Reading the interface between a minibinder and a Burkholderia protein

The starting design is a 92-residue minibinder that lays its strands across a helical face of its target, a nuclear transport factor 2 family protein from Burkholderia.

Target sequence: MNPSTPNAALHPWRDPHVPTRIDAQAWVDGLEAAWRARDVDAVAALFAPDAVYYQGPFGEPHRGPDAIRKHWIAVLDKQVDPHIWFDRAVQDSDRGVVEWWCILHDPETRVPRTGSGVLTMRFAADGRCTHFHEYWHRLVDTALPCPENWHA

Starting binder: SDSDSVRFLYVQIIPNEDGIHLVFVYRDDNDDLVYIRITLKDPDEDSKKILELAEKLRESDDPEERKRLLEEIEDIAEKSDVKYVRKRFKRR

Modelled complex:
């Protein structure tokens, strides 16, 4: 079966016409769950067909769910034993912001690294993300726990 | 909006070459993250019912209705031959 072609018997339900609600907190919960489950298809589904995804401000973005999926395959191939902390998302209309912290380990050497930063999102009316920006700092060779008062 | 039922329920319907994948995510009373994935490959009666319930769940604003719909979806998935995965991730 062609992945882009709906099955005739399943056409109405295979069409992504999904009733919509913008909910930044639910979106972030979905991202955390997909990350922890290593579910790259669920990651990709969080994004609109025309989405742009910036892993950093100075590189070329990933465009669309297929490119985002491939990016996350590569990301997850470089980490094991993730420890992930998201703060509560802040939402204003169709925009969301969330702080996060993680400790990741190299798959072969188990050497840790720590990441922390901010994700910004803009949402389409159907609740999928159209513009995604990662802003983060990295601490190599170190497993630094999220500070106890970081969420205060 | 907070009750003894599901909080922050997120629902995805993901069609691809392997079928239709449903993803449900919520936080339980302990603030643990619950992840449920159901894969629907064939348009049999169980799969059609699961999708119908999932669409109702996503559109519902009633926490008790969402809890009931998810329980019904999981009950059908457990008794059918659909692929059904449930994981729980501790807050910390």
């Amino acid at each position: 079966m062609n992945p882009s072609t709906p099955n005739a018997a399943l056409h109405p339900w295979r069409d992504p016409h999904v009733p919509t609600r913008i909910d930044a907190q639910a979106w972030v919960d979905g991202l955390e769950a997909a990350w922890r489950a290593r579910d790259v298809d669920a990651v990709a589904a969080l994004f609109a067909p025309d989405a742009v995804y910036y892993q950093g401000p100075f590189g070329e973005p990933h465009r669309g769910p297929d490119a985002i999926r491939k990016h996350w395959i590569a990301v997850l191939d470089k980490q094991v034993d993730p420890h992930i902390w998201f703060d509560r998302a802040v939402q204003d209309s169709d925009r969301g912001v969330v702080e996060w912290w993680c400790i990741l380990h190299d798959p072969e050497t188990r050497v840790p690294r720590t990441g922390s930063g901010v994700l910004t999102m803009r949402f389409a009316a159907d609740g999928r993300c159209t513009h995604f920006h990662e802003y983060w700092h990295r601490l190599v060779d170190t497993a630094l726990p999220c500070p106890e008062n970081w969420h205060a | 909006s907070d009750s003894d039922s599901v909080r922050f329920l997120y629902v995805q319907i993901i069609p691809n070459e392997d079928g239709i994948h449903l993803v449900f995510v919520y936080r339980d009373d302990n603030d643990d993250l619950v992840y449920i994935r159901i894969t629907l490959k064939d348009p049999d009666e169980d799969s059609k019912k699961i999708l119908e319930l999932a669409e109702k769940l996503r559109e519902s604003d009633d926490p008790e209705e969402r809890k009931r719909l998810l329980e019904e979806i999981e009950d059908i998935a457990e008794k059918s031959d659909v692929k059904y995965v449930r994981k729980r991730f501790k807050r910390r």

The binder's Y10, V25, L33 and Y35 cover a patch rich in small target residues, including A26, G30, A33 and A37. Around it, binder R27 and R37 pair with the target's acidic D29, E32, D39 and D41. All structures and binding effects here are computed, and only experiments could confirm them. Each mutant is compared with the parent sequence, the best design up to that point.

What happens when a binder loop takes F8R? The mutant is far more likely to bind, by the model, and becomes the parent sequence. Arginine keeps phenylalanine's contact with target Q25 and adds a salt bridge to target D23. That charge pair probably helps, although the binder also shifts and gives up some contacts with target W13 and R21.

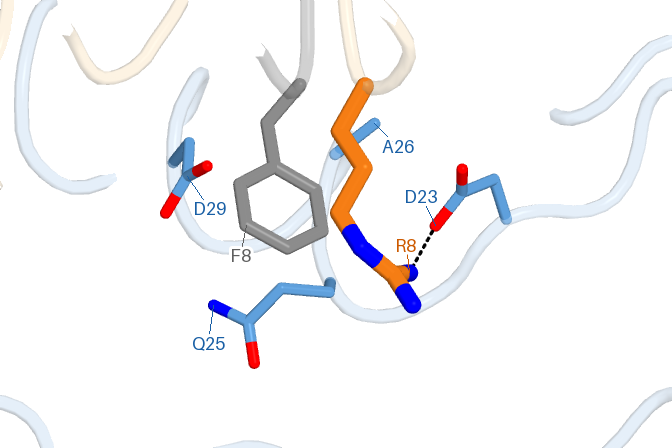
F8R, with the old side chain in gray, the new in orange, and target D23, Q25, A26 and D29 in blue. Here and below, any dashes link polar atoms that lie close in one sampled model; the text follows the consensus of the predictions, so the two can differ.

How does V25L fare on the binder's second strand? It is predicted to impair binding severely and is dropped. Valine rests against target D29, G30 and A33, whereas the leucine mutant cannot be placed reliably on the target. The longer side chain may not fit where the proteins lie so close.

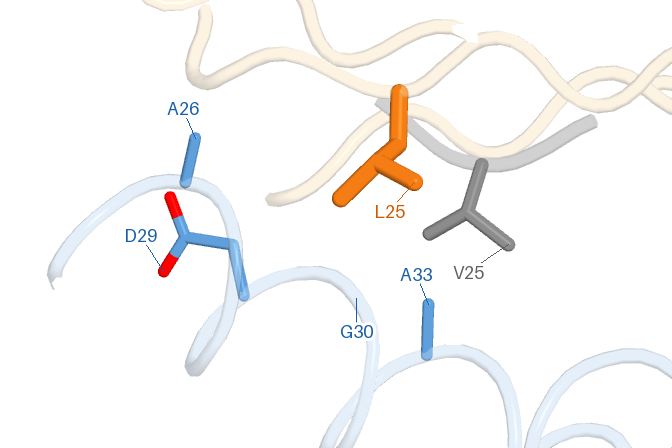
V25L beside target A26, D29, G30 and A33.

What comes of pairing R37K, on the third strand, with S60G, in a loop? Binding is predicted to improve, and both changes are kept. Lysine preserves the salt bridge to target D39, while glycine grazes target R21 where serine had no lasting contact. These small differences do not reveal which change helps.

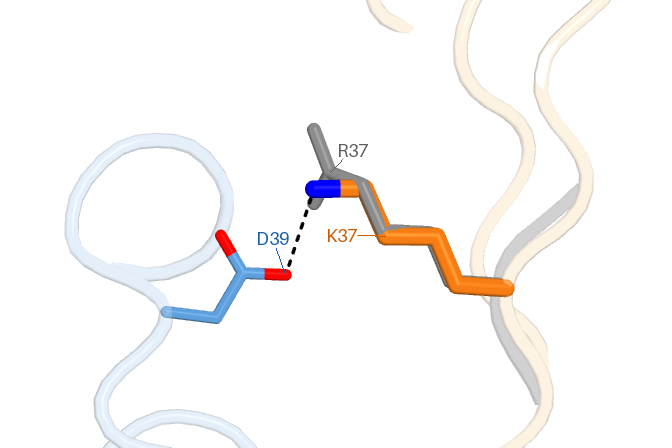
R37K near target D39, with the old binder overlaid on the new pose.

Does V34I, also on the third strand, make a difference? Predicted binding stays about the same, so valine remains. Neither side chain holds a contact with the target, which probably explains why the added carbon matters little.

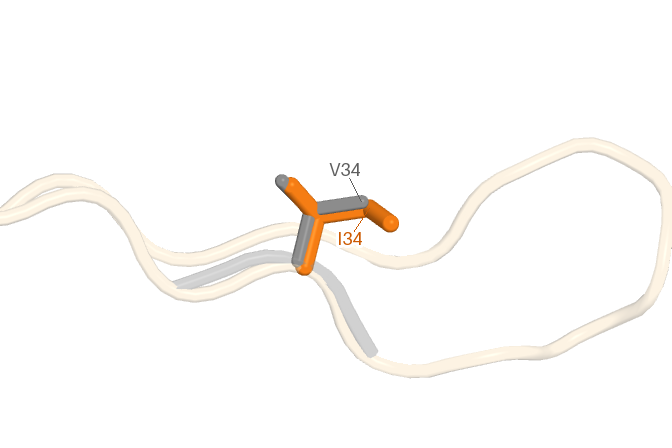
V34I, with no target residue near enough to draw.

What about Y35H, one position along? By the model, this mutant is less likely to bind, and it is set aside. Tyrosine lies against target A33, A37 and D39 and hydrogen-bonds to D39. Histidine retains only A33, suggesting that its smaller ring cannot span both the alanines and the acid.

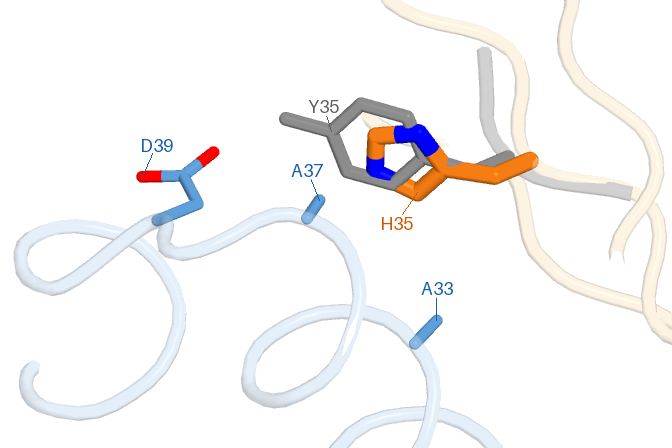
Y35H with target A33, A37 and D39.

How does the first strand respond to Q12H? The change is predicted to impair binding greatly, so glutamine stays. Glutamine touches target A42 and hydrogen-bonds to its backbone; histidine moves both interactions to target A45. The location and geometry of the bond seem to matter more than simply having one.

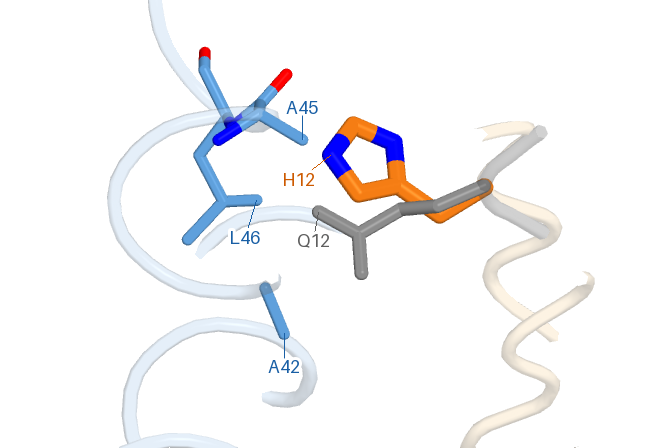
Q12H with target A42, A45 and L46.

What do N16T, in a loop, and E55H, in the second helix, do together? They leave predicted binding essentially level, and the parent sequence stands. Binder position 16 trades glancing contacts with target T5 and R14 for an equally faint one with D41. Position 55 has no stable target partner in either form.

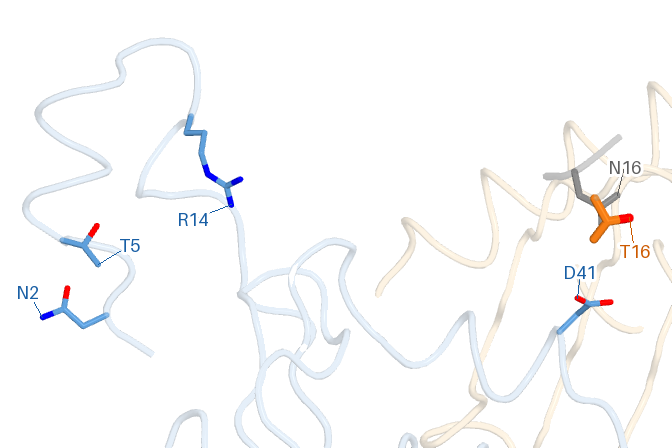
N16T with target N2, T5, R14 and D41.

What follows from F89L on the fourth strand? The model makes this mutant far less likely to bind, and it is discarded. Phenylalanine lies against target R36 and A37. With leucine the binder shifts, and the residue meets target A33 and R36, making a backbone hydrogen bond to the latter. The broad aromatic ring may be what seats this edge of the binder.

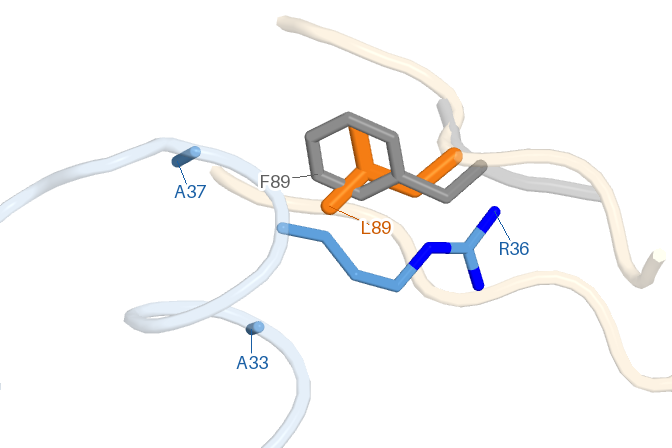
F89L beside target A33, R36 and A37.

What is the effect of R91E, near the binder's C-terminus? It is predicted to impair binding and is not kept. Arginine hydrogen-bonds to target H151, while glutamate only brushes target R36. Losing that bond, or adding negative charge near an acidic surface, may outweigh a new backbone hydrogen bond between binder R58 and target R21.

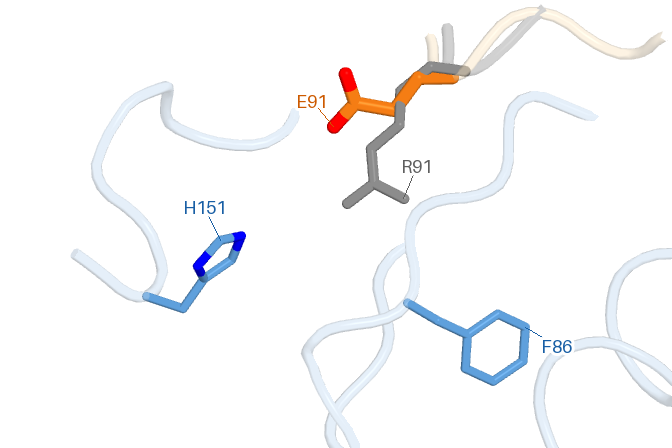
R91E with target F86 and H151.

How does the same tail do with R91Y and R92M? This pair is less likely to bind, by the model, so both arginines remain. Tyrosine skims target H151 without the hydrogen bond, while methionine keeps the contact with target W85 and adds H83. The lost bond is a plausible cause, but the two changes are not separated here.

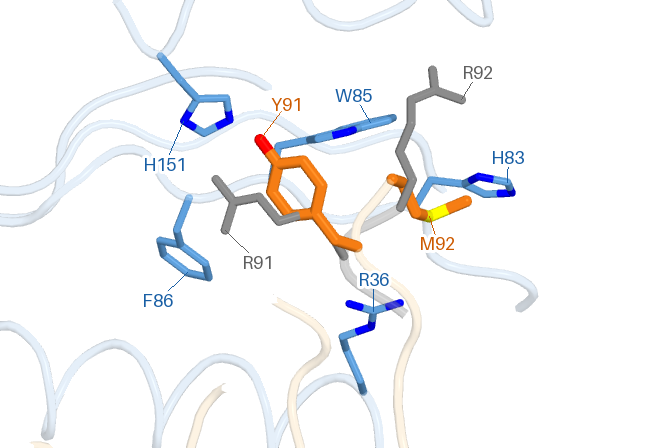
R91Y and R92M among target R36, H83, W85, F86 and H151.

What does N16T do by itself? It is predicted to improve binding and joins the parent sequence. Threonine drops asparagine's faint contacts with target T5 and R14 and makes no steady ones, while nearby binder I14 gains target A42. The benefit may therefore be indirect, and E55H apparently offsets it in the earlier pair.

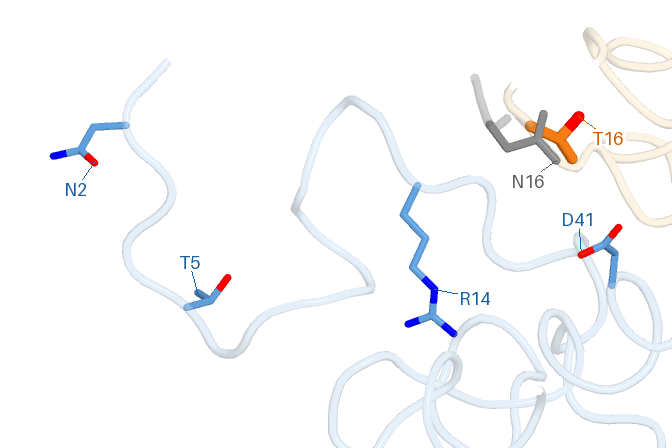
N16T near target N2, T5, R14 and D41.

Where does Q12L lead? The mutant is much less likely to bind, by the model, and is rejected. Leucine touches target A42 and A45, but its side chain cannot supply glutamine's hydrogen bond to the A42 backbone. The binder shifts, its Y10 losing target G30 and its I14 losing A42, which suggests that the bond helps align the strand.

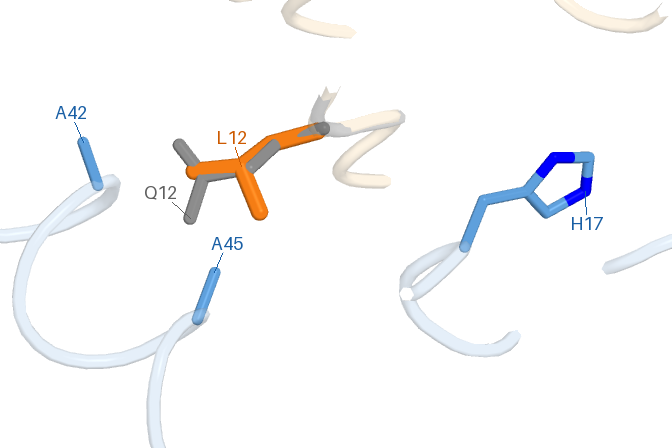
Q12L with target H17, A42 and A45, the old binder overlaid on the new pose.

How does R92S, at the tip of the tail, compare? It is about as likely to bind as the parent sequence, by the model, and is not adopted. The pose moves, and serine still touches target W85 but loses arginine's packing and hydrogen bond with H83. Those H83 contacts appear dispensable.

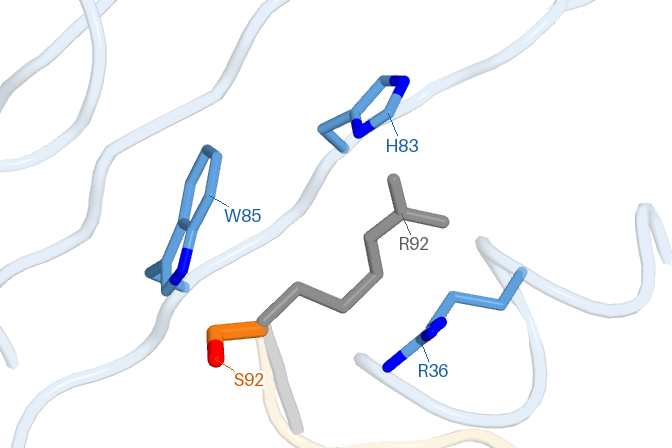
R92S with target R36, H83 and W85.

What results from R8K together with H21F on the second strand? The pair is predicted to impair binding sharply, and neither is kept. Lysine retains the salt bridge to target D23 and the contact with Q25, and adds A26. Binder position 21 grazes target D41 either way, and binder I14 loses target A42. These contacts hardly explain so large a drop, and either change could be responsible.

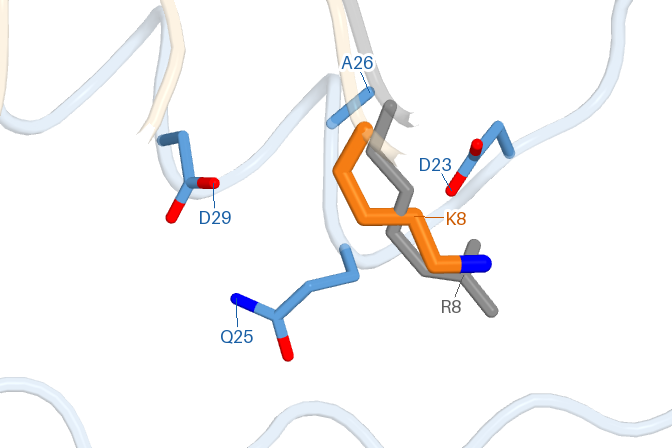
R8K beside target D23, Q25, A26 and D29.

What does Y35I do on the third strand? Binding becomes far less likely, by the model, so tyrosine stays. Isoleucine keeps target A33 but loses A37 and the hydrogen bond to D39. As the binder shifts, its V25 leaves target G30, its F89 leaves A37, and its K90 loses a backbone hydrogen bond to R36. Like histidine, isoleucine seems too short for this site.

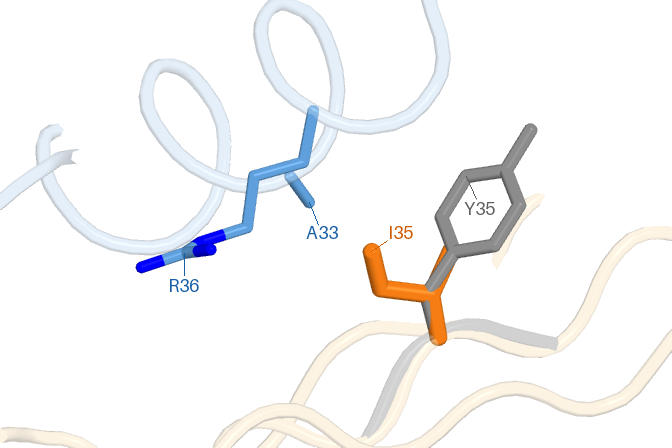
Y35I with target A33 and R36, the old binder overlaid on the new pose.

And if Q12A comes with Y35K? The combination is predicted to impair binding and is left behind. Alanine loses glutamine's hold on target A42, and binder Y10 loses target W27. Lysine still reaches target A33 and A37 and forms a salt bridge with D39. The missing glutamine bond would fit the other position 12 results, though neither change is isolated.

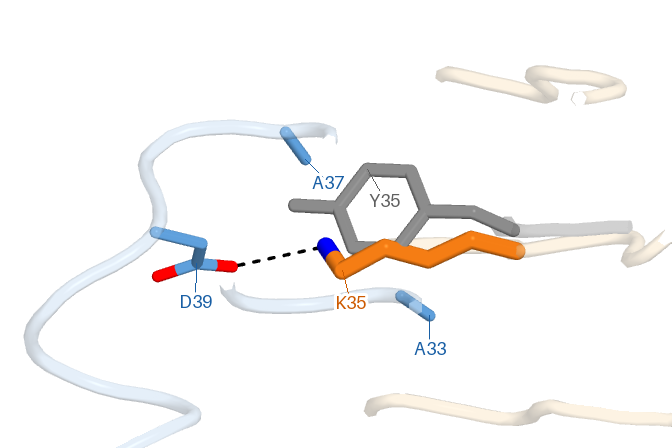
Y35K with target A33, A37 and D39.

How does V25F turn out, in the middle of the interface? The model finds it less likely to bind, and valine is retained. Phenylalanine touches target G30 and A33 but loses D29. Some neighbors gain contacts, yet binder Y10, I14 and Y35 lose target G30, A42 and A33, respectively. As with leucine, extra bulk probably disturbs a close fit, although the penalty does not simply grow with size.

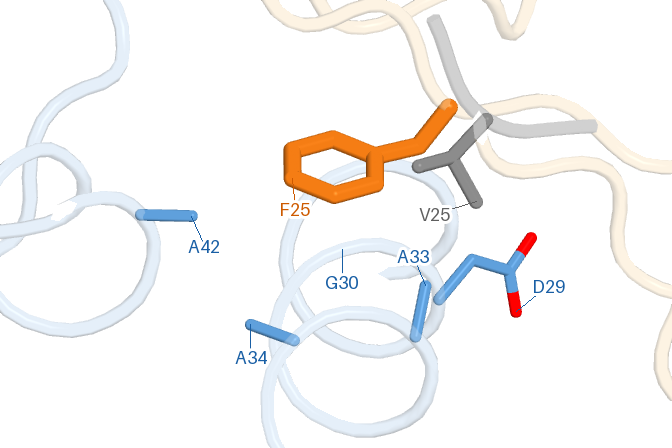
V25F among target D29, G30, A33, A34 and A42.

Does E59D, in the second helix, alter the picture? Predicted binding is little changed, so glutamate stays. Its salt bridge to target R21 gives way to a backbone hydrogen bond with the same residue, suggesting that this peripheral contact can take either form.

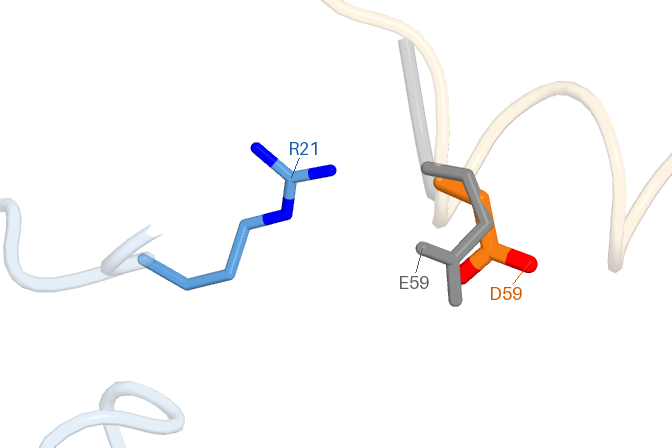
E59D beside target R21.

The best design overall carries F8R, N16T, R37K and S60G. By the model, it is far more likely to bind than the starting design, and its interface is predicted with confidence.

Final binder: SDSDSVRRLYVQIIPTEDGIHLVFVYRDDNDDLVYIKITLKDPDEDSKKILELAEKLREGDDPEERKRLLEEIEDIAEKSDVKYVRKRFKRR

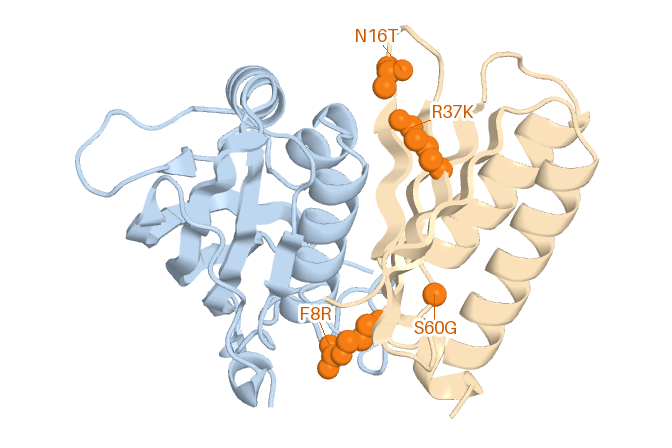
The final complex, with the target pale blue, the binder pale orange, and side chains that differ from the start as orange spheres.

The predictions favor a binder that fits closely over the target's small helical residues and meets the surrounding acids with positive charges. At the center, they favor a compact valine at binder position 25, a glutamine at 12 that bonds to the target's A42 backbone, a tyrosine at 35 that spans target A33, A37 and D39, and a phenylalanine at 89 against target R36 and A37. Binder Y10, I14, R27 and L33 also line the interface but are untested.

At the rim, the favored design has binder R8 facing target D23, binder K37 facing target D39, and a threonine in the loop at 16. It also keeps binder R91, which hydrogen-bonds to target H151 or, in the final complex, the F86 backbone. Binder positions 34, 59 and 92 tolerate the single changes tried. The predictions argue against extra bulk at 25, replacing the glutamine at 12, shorter side chains at 35 or 89, and an acid at 91.